# Shaping a minibinder against a VanZ family protein

A tryptophan, with its broad double ring, marked one end of a long, mostly helical site on the target, a VanZ family protein from an Anaerolineales bacterium.

Target sequence: MFVKNWTHWVPMAIWMTIIFVFSAQPSDALPSLGVWDILLKKGAHFTAYAILGLLVFRATGEWKRPFLFAFVITVLYAAGDEFHQLFVPGRHGTLRDVLIDMAGGLTGLTILYRARLKQKQTQSPMPMSDRP

Starting minibinder, 77 residues: SEEYSLFGDIFEMFFGEDEEDDEEDSELYELVYYEVLSALILIFIYQQLAYYTGSPEAFKQLFKAYEKFFELYKAVQ

That tryptophan, target W36, lay against the binder's third helix. The second helix ran along a largely nonpolar stretch that included target T47, I51, L54 and L112, while the first covered target F67, L68 and F71. An acidic loop joined the first two helices, near the target's basic K64, R116 and K120.

All structures and binding outcomes here were predicted computationally, and none was measured in an assay. Each variant was built from and compared with the best design so far, called the template. Substitutions always refer to the binder.

## 1. E12N + F14L + Y29F

Binder E12 had grazed target Y113, F14 had covered target F67, L68, F71 and L106, and Y29 had rested on target F57, L112 and R116. The variant was predicted to bind about as tightly as the template, which was retained.

F29 kept those packing partners, suggesting that the hydroxyl was dispensable, although a backbone hydrogen bond to target Q119 disappeared. L14 reached only target L68 and F71.

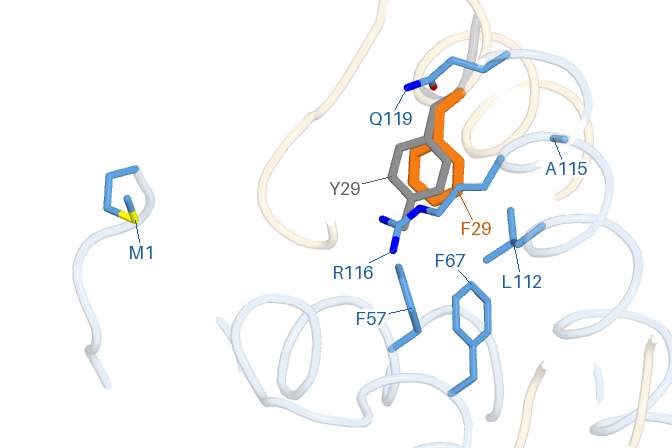
Y29F is shown with the old side chain in gray, the new one in orange, and target residues including F57, L112 and R116 in blue. These views use one predicted model apiece and draw its polar contacts as dashes; some don't hold up in repeat predictions, and the text doesn't count them.

## 2. E12N + D18P + Y29F + E30Y

Two substitutions returned, joined by changes at D18, which had brushed target R116 and K120, and E30, which had brushed target M1. Together they produced a predicted gain in binding, and this variant became the template.

P18 lay near target K64, F29 added target A115, and Y30 found no steady partner. Comparison with variant 1 pointed toward D18P or E30Y, though F14L was also absent. Proline may have stiffened the loop, but the contacts offered no clear explanation.

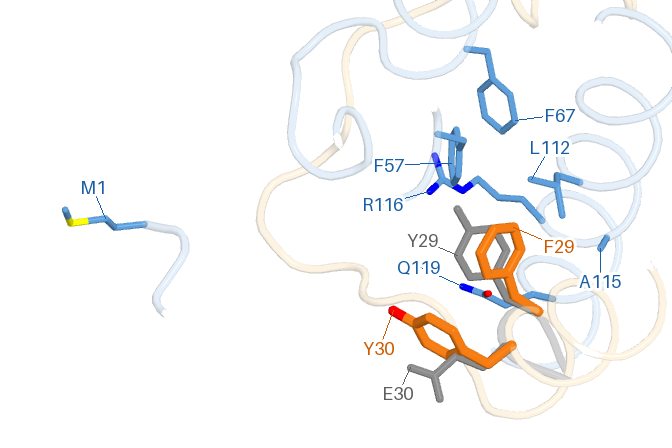
Y29F and E30Y are shown with target M1, F57, L112, A115 and R116.

## 3. F15L + D25E + Y51E

Binder F15 had touched target L68, D25 had formed a salt bridge with target R116, and Y51 had lain across target L30, D37, L40 and K41. Essentially no effect on affinity was expected, and the template stayed.

L15 lost its packing, while E25 preserved the bridge. E51 paired with target K41 but also approached the negative D37, so attraction and repulsion may have cancelled.

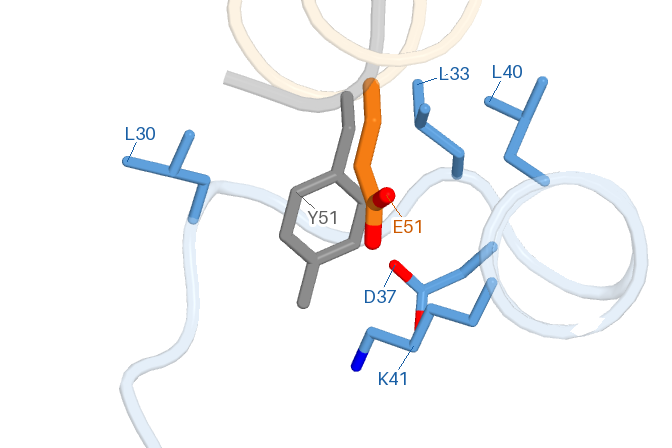
Y51E is shown with target L30, D37, L40 and K41.

## 4. Y33F + Q47N + Q48M + V76L

Binder Y33 and Q47 had hydrogen-bonded to the target backbone at L54 and A44, respectively. Q48 had touched target F22, and V76 target I111, R114 and A115. Modelled binding moved sharply downward, and the variant was dropped.

The binder could no longer be placed reliably, leaving no new contacts to interpret. Removing the tyrosine hydroxyl and shortening Q47 could each have broken a hydrogen bond, but their effects were not separated.

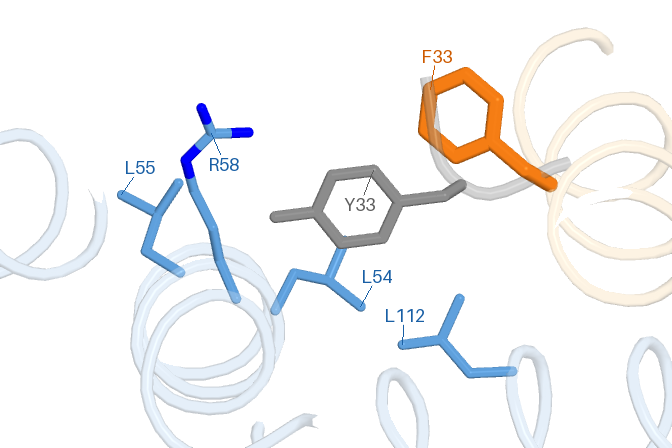
Y33F is overlaid on the template's pose beside target L54, L55, R58 and L112.

## 5. F14V + D25S + L28V

Binder F14 had covered the patch around target F71, D25 had paired with target R116, and L28 had leaned on target K118. This variant was predicted to bind more loosely and was set aside.

All three replacements were smaller. V14 only skimmed the patch, S25 lacked the salt bridge, and V28 had no lasting contact. The loss plausibly came from giving up several interactions with too little in return.

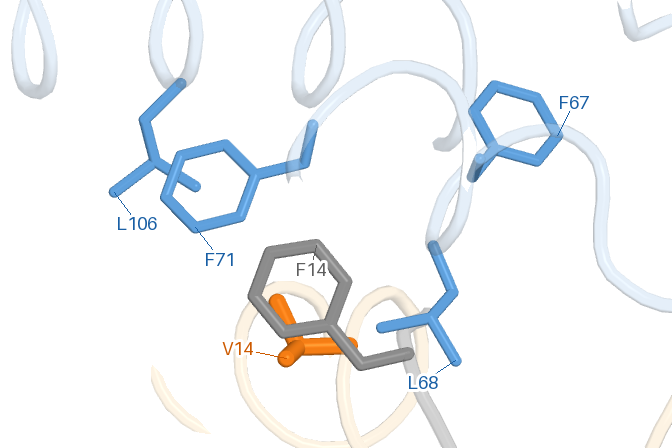
F14V is shown against target F67, L68, F71 and L106.

## 6. N12E + P18D + Y33F

Binder N12 and P18 had lightly touched target Y113 and K64, while Y33 had contacted target L112 and bonded to the backbone of target L54. Introduced into the template, the substitutions produced a large predicted loss in binding and were discarded.

Again no dependable arrangement emerged. Y33F, shared with variant 4, was the leading suspect, since phenylalanine cannot donate a side-chain hydrogen bond. However, the two reversions also undid part of variant 2.

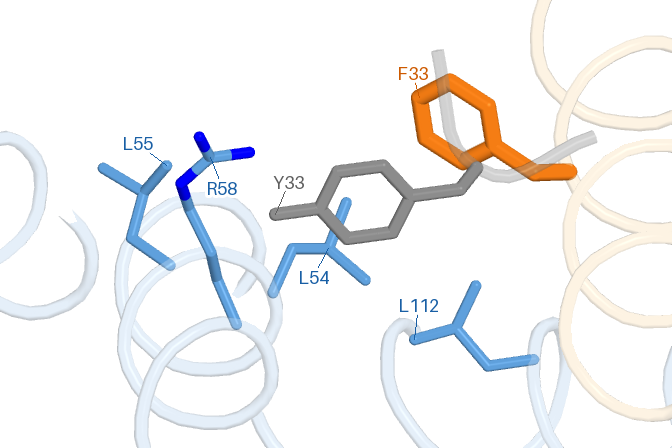
Y33F is superimposed on the template's pose near target L54, R58 and L112.

## 7. F14L + D25L + L28E

Binder F14, D25 and L28 had met the target's F71 patch, R116 and K118, respectively. The computed effect on affinity was beneficial, and the variant became the template.

L14 held target L68 and F71, while E28 made no steady contact. L25 traded the salt bridge for packing against target F57 and R116, whose long hydrocarbon stem can accommodate a nonpolar neighbor. Binder E19 also gained a backbone hydrogen bond with target K64 and contact with P66. A better-seated loop was a likely reason, though no substitution was tested alone.

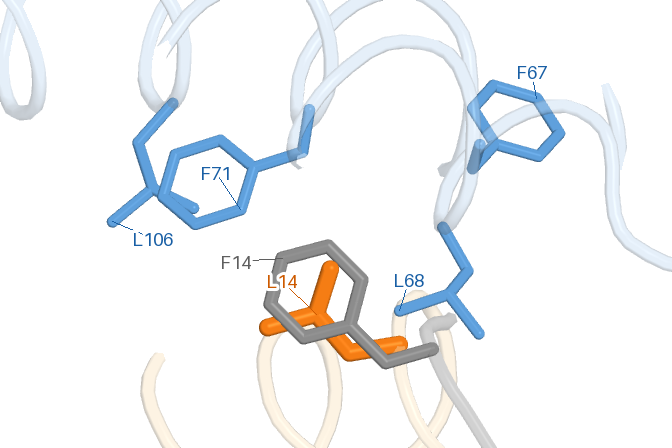
F14L is shown against target F67, L68, F71 and L106.

## 8. L14V + F15L + F29L

Binder L14 had touched target L68 and F71, F15 had grazed target R65, and F29 had nestled among target F57, L112, A115 and R116. Predicted binding moved downward, so the template was kept.

V14 lost target L68, L29 lost target F57, and L15 remained peripheral. Binder E19 also lost its new contacts. Valine again seemed too short at position 14, and leucine probably could not replace the ring-to-ring packing at 29.

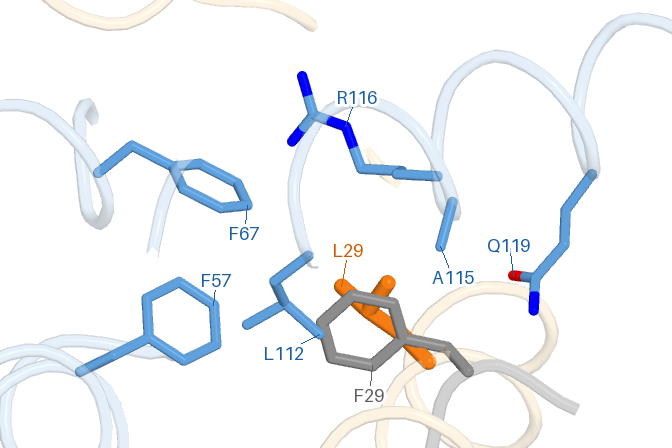
F29L is shown among target F57, L112, A115 and R116.

## 9. S26N + F29N + V76E

Binder S26 had bonded through its backbone to target Q119, F29 had sat beside target F57, and V76 had contacted target I111, R114 and A115. The variant was predicted to bind far more loosely and was not kept.

N26 lost its partner, N29 retained only target R116, and E76 merely brushed target K118. Putting polar or charged groups in place of two hydrophobic side chains probably cost too much packing along this target helix.

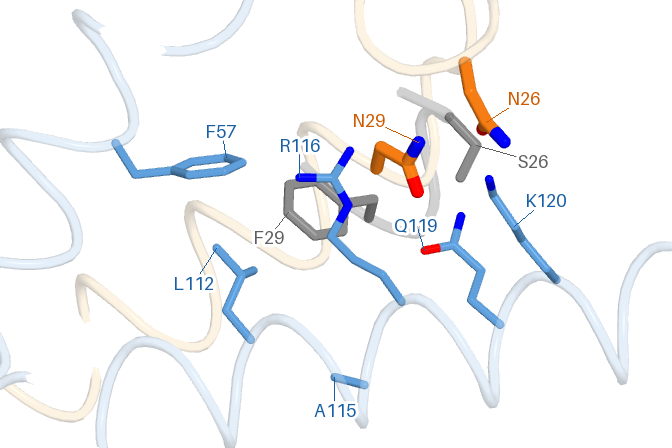
F29N and S26N are shown with target F57, L112, R116 and Q119.

## 10. F29Y + Y34L + Q47K + F69W

Binder F29 had adjoined target F57 and A115, and F69 target T107 and I111. Y34 had hydrogen-bonded to target R58, and Q47 to target G43, A44 and T47. The substitutions produced a large loss in modelled binding and were rejected.

L34 left the interface, K47 lost the bond to target A44, and W69 lost target T107. Y29 lost target A115, but tyrosine had seemed comparable to phenylalanine in variant 1, making the other changes likelier causes.

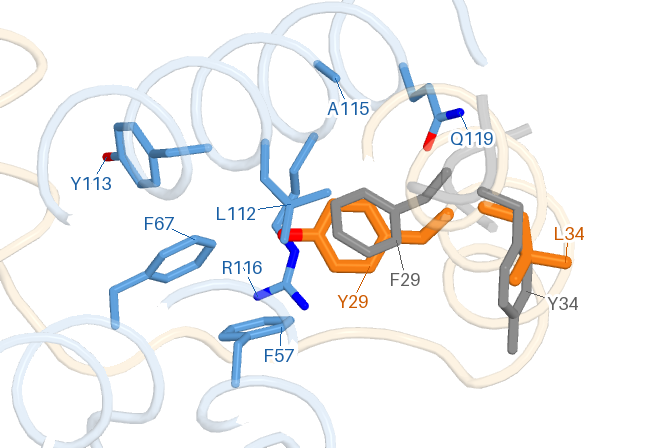
F29Y and Y34L are shown with target F57, L112, A115 and R116.

## 11. L37F + F44L + V76F

Binder L37 had touched target L54 and L55, F44 had spanned target W15, F22, T47 and A48, and V76 had sat by target I111. The expected effect on affinity was detrimental, leaving the template unchanged.

F37 added target I51, but L44 lost target F22 and A48, and F76 exchanged target I111 for K118. The aromatic patch around position 44 may have needed a full ring, although the extra bulk elsewhere could also have hurt.

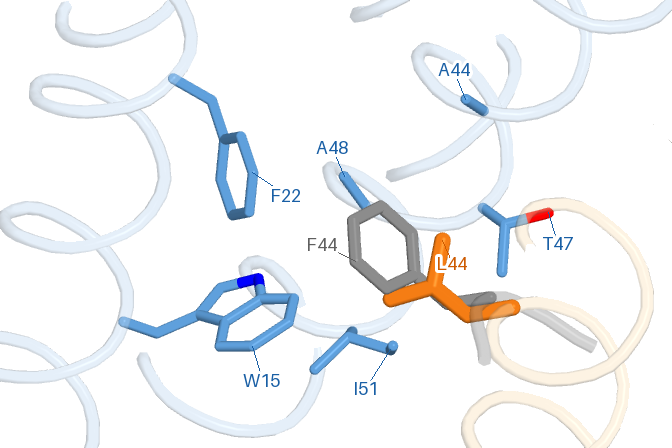
F44L is shown among target W15, F22, T47 and A48.

## 12. Y4F + L72I + V76Q

Binder Y4 and L72 had lacked stable contacts, whereas V76 had rested on target I111, R114 and A115. Predicted binding moved upward, and all three substitutions entered the template.

F4 remained uninvolved, I72 grazed target I111, and Q76 kept target I111 and A115. Glutamine can pack with its methylene groups while exposing a neutral amide, which may have suited this edge. The contacts themselves did not explain the gain.

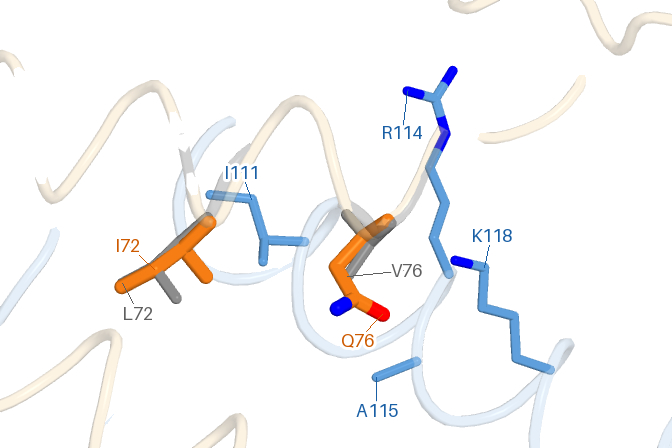
V76Q and L72I are shown beside target I111, R114, A115 and K118.

## 13. P18D + F29D + Y30E

In this template, P18 had contacted target K64 and R65, F29 the pocket beside target F57, and Y30 target M1 and F2. The variant was predicted to bind much more loosely and was abandoned.

D18 scarcely reached target K64, and E30 lost its partners. D29 formed a salt bridge with target R116 but surrendered F57, L112 and A115. Matching the target's positive charge apparently could not repay the lost nonpolar packing.

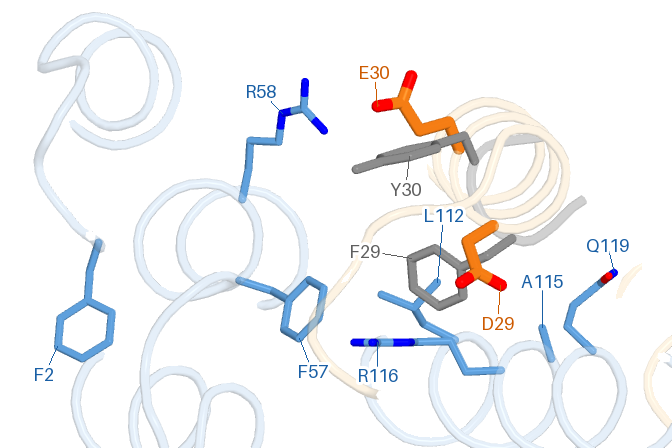
F29D and Y30E are shown with target F2, F57, L112 and R116.

## 14. F4Y + F29L + Q47R + Q77L

Binder F4 had lacked a partner, and Q77 had grazed target R114 and K118. F29 had met target F57, while Q47 had bonded to target A44 and T47. The set produced a steep loss in computed binding and was not carried forward.

Y4 and L77 remained marginal. L29 again missed target F57, and R47 bonded to the backbone of target L40 instead of the earlier partners. Like lysine, arginine may have been a poor fit where a shorter, neutral amide had sat.

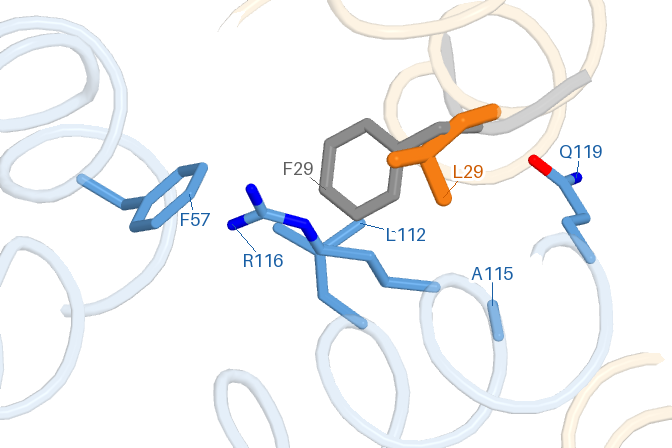
F29L is shown with target F57, L112, R116 and Q119.

## 15. F4M + F29M + Y33K

Binder F4 had made no steady contact, F29 had occupied its pocket, and Y33 had touched target F2, L54 and L112. The predicted effect on affinity was strongly detrimental, and the template stood.

M4 stayed uninvolved, and M29 kept target F57 but lost A115. K33 retained packing only with target L112, lost the hydrogen bond to L54, and brought positive charge near target R58. That combination made it the most plausible cause.

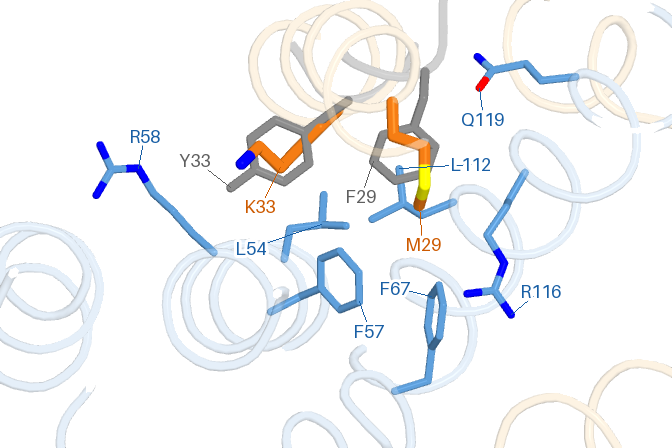
F29M and Y33K are shown with target L54, F57, R58 and L112.

## 16. E23D + F59M + F69M + Y73S

Binder E23 had paired with target R116 and K120, F59 had touched target W36 and L40, and F69 and Y73 had shared target I111. Modelled binding moved neither clearly up nor down, so the template remained.

D23 kept only the bridge to target R116. M59 and S73 preserved their partners, while M69 just skimmed target I111. These third-helix rings therefore appeared replaceable, at least in this combination.

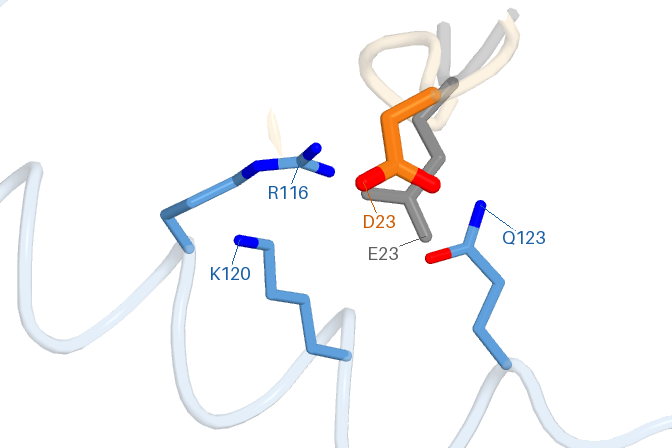
E23D is shown near target R116, K120 and Q123.

## 17. M13F + E19Q + E24Q + Y33F

Binder M13 had touched target F67, L109 and Y113, and E19 had formed salt bridges with target R116 and K120. The E24 backbone had bonded to target R116 and Q119, and Y33 to the backbone of target L54. The variant was predicted to bind more loosely and was passed over.

F13 covered more surface, but Q19 exchanged its salt bridges for bonds to the target backbone at G61 and W63, and Q24 lost target R116. F33 still packed, without its hydrogen bond. The missing hydroxyl and charges probably outweighed the added contacts.

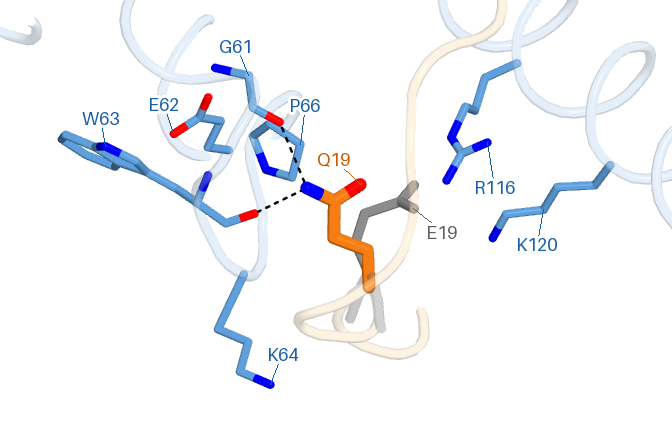
E19Q is shown with target G61, W63, K64, R116 and K120.

## 18. L6G + S26Y + V36I + Y66K

Binder L6 had grazed target T110 and R114, and Y66 target G43 and T47. S26 had engaged target Q119, and V36 target L54. These substitutions produced a large predicted loss in binding and were discarded.

I36 added target I111 and L112, G6 stayed peripheral, and neither Y26 nor K66 held a partner. Binder E19 lost its backbone bond with target K64. Loop disruption, crowding at position 36 or a less stable binder fold could each have contributed.

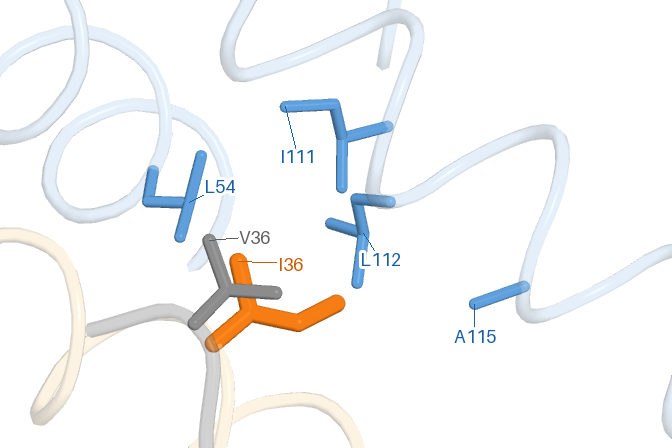
V36I is shown among target L54, I111, L112 and A115.

## The final design and what the predictions favored

The best design was variant 12, which carried forward the substitutions of variants 2 and 7 and was predicted to bind far better than the start.

Final sequence: SEEFSLFGDIFNMLFGEPEEDDEELSEEFYLVYYEVLSALILIFIYQQLAYYTGSPEAFKQLFKAYEKFFEIYKAQQ

Its complex was modelled with confidence, and it differed from the start by Y4F + E12N + F14L + D18P + D25L + L28E + Y29F + E30Y + L72I + V76Q.

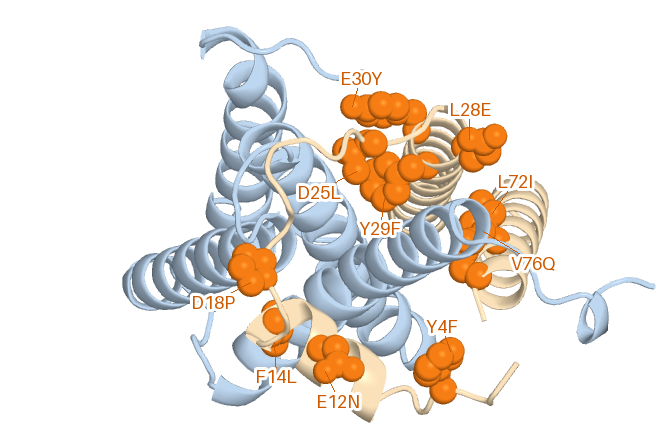
The final complex is shown with the target in pale blue, the binder in pale orange, and side chains that differ from the start as orange spheres.

Because substitutions came in groups, preferences at single positions remained inferences. Along the binder's second helix, the predictions favored an aromatic ring at 29 against target F57, tyrosine at 33 to reach the backbone of target L54, phenylalanine at 44 against target W15 and F22, and glutamine at 47 beside target A44 and T47. On the first helix, position 14 accepted leucine or phenylalanine.

In the loop, the favored combination was proline at 18, glutamate at 19 facing the target's basic residues, leucine at 25 and serine at 26. Many variants with weaker predicted binding lost the backbone bond between binder E19 and target K64, whether as cause or symptom. The third helix seemed more tolerant, with glutamine at 76 in the best design.

The predictions argued against valine at 14, small polar or acidic residues at 29, removal of the hydroxyl at 33, and long basic side chains at 47. Overall, they favored preserving nonpolar packing and hydrogen bonds to the target backbone, with complementary charge supplied by the loop.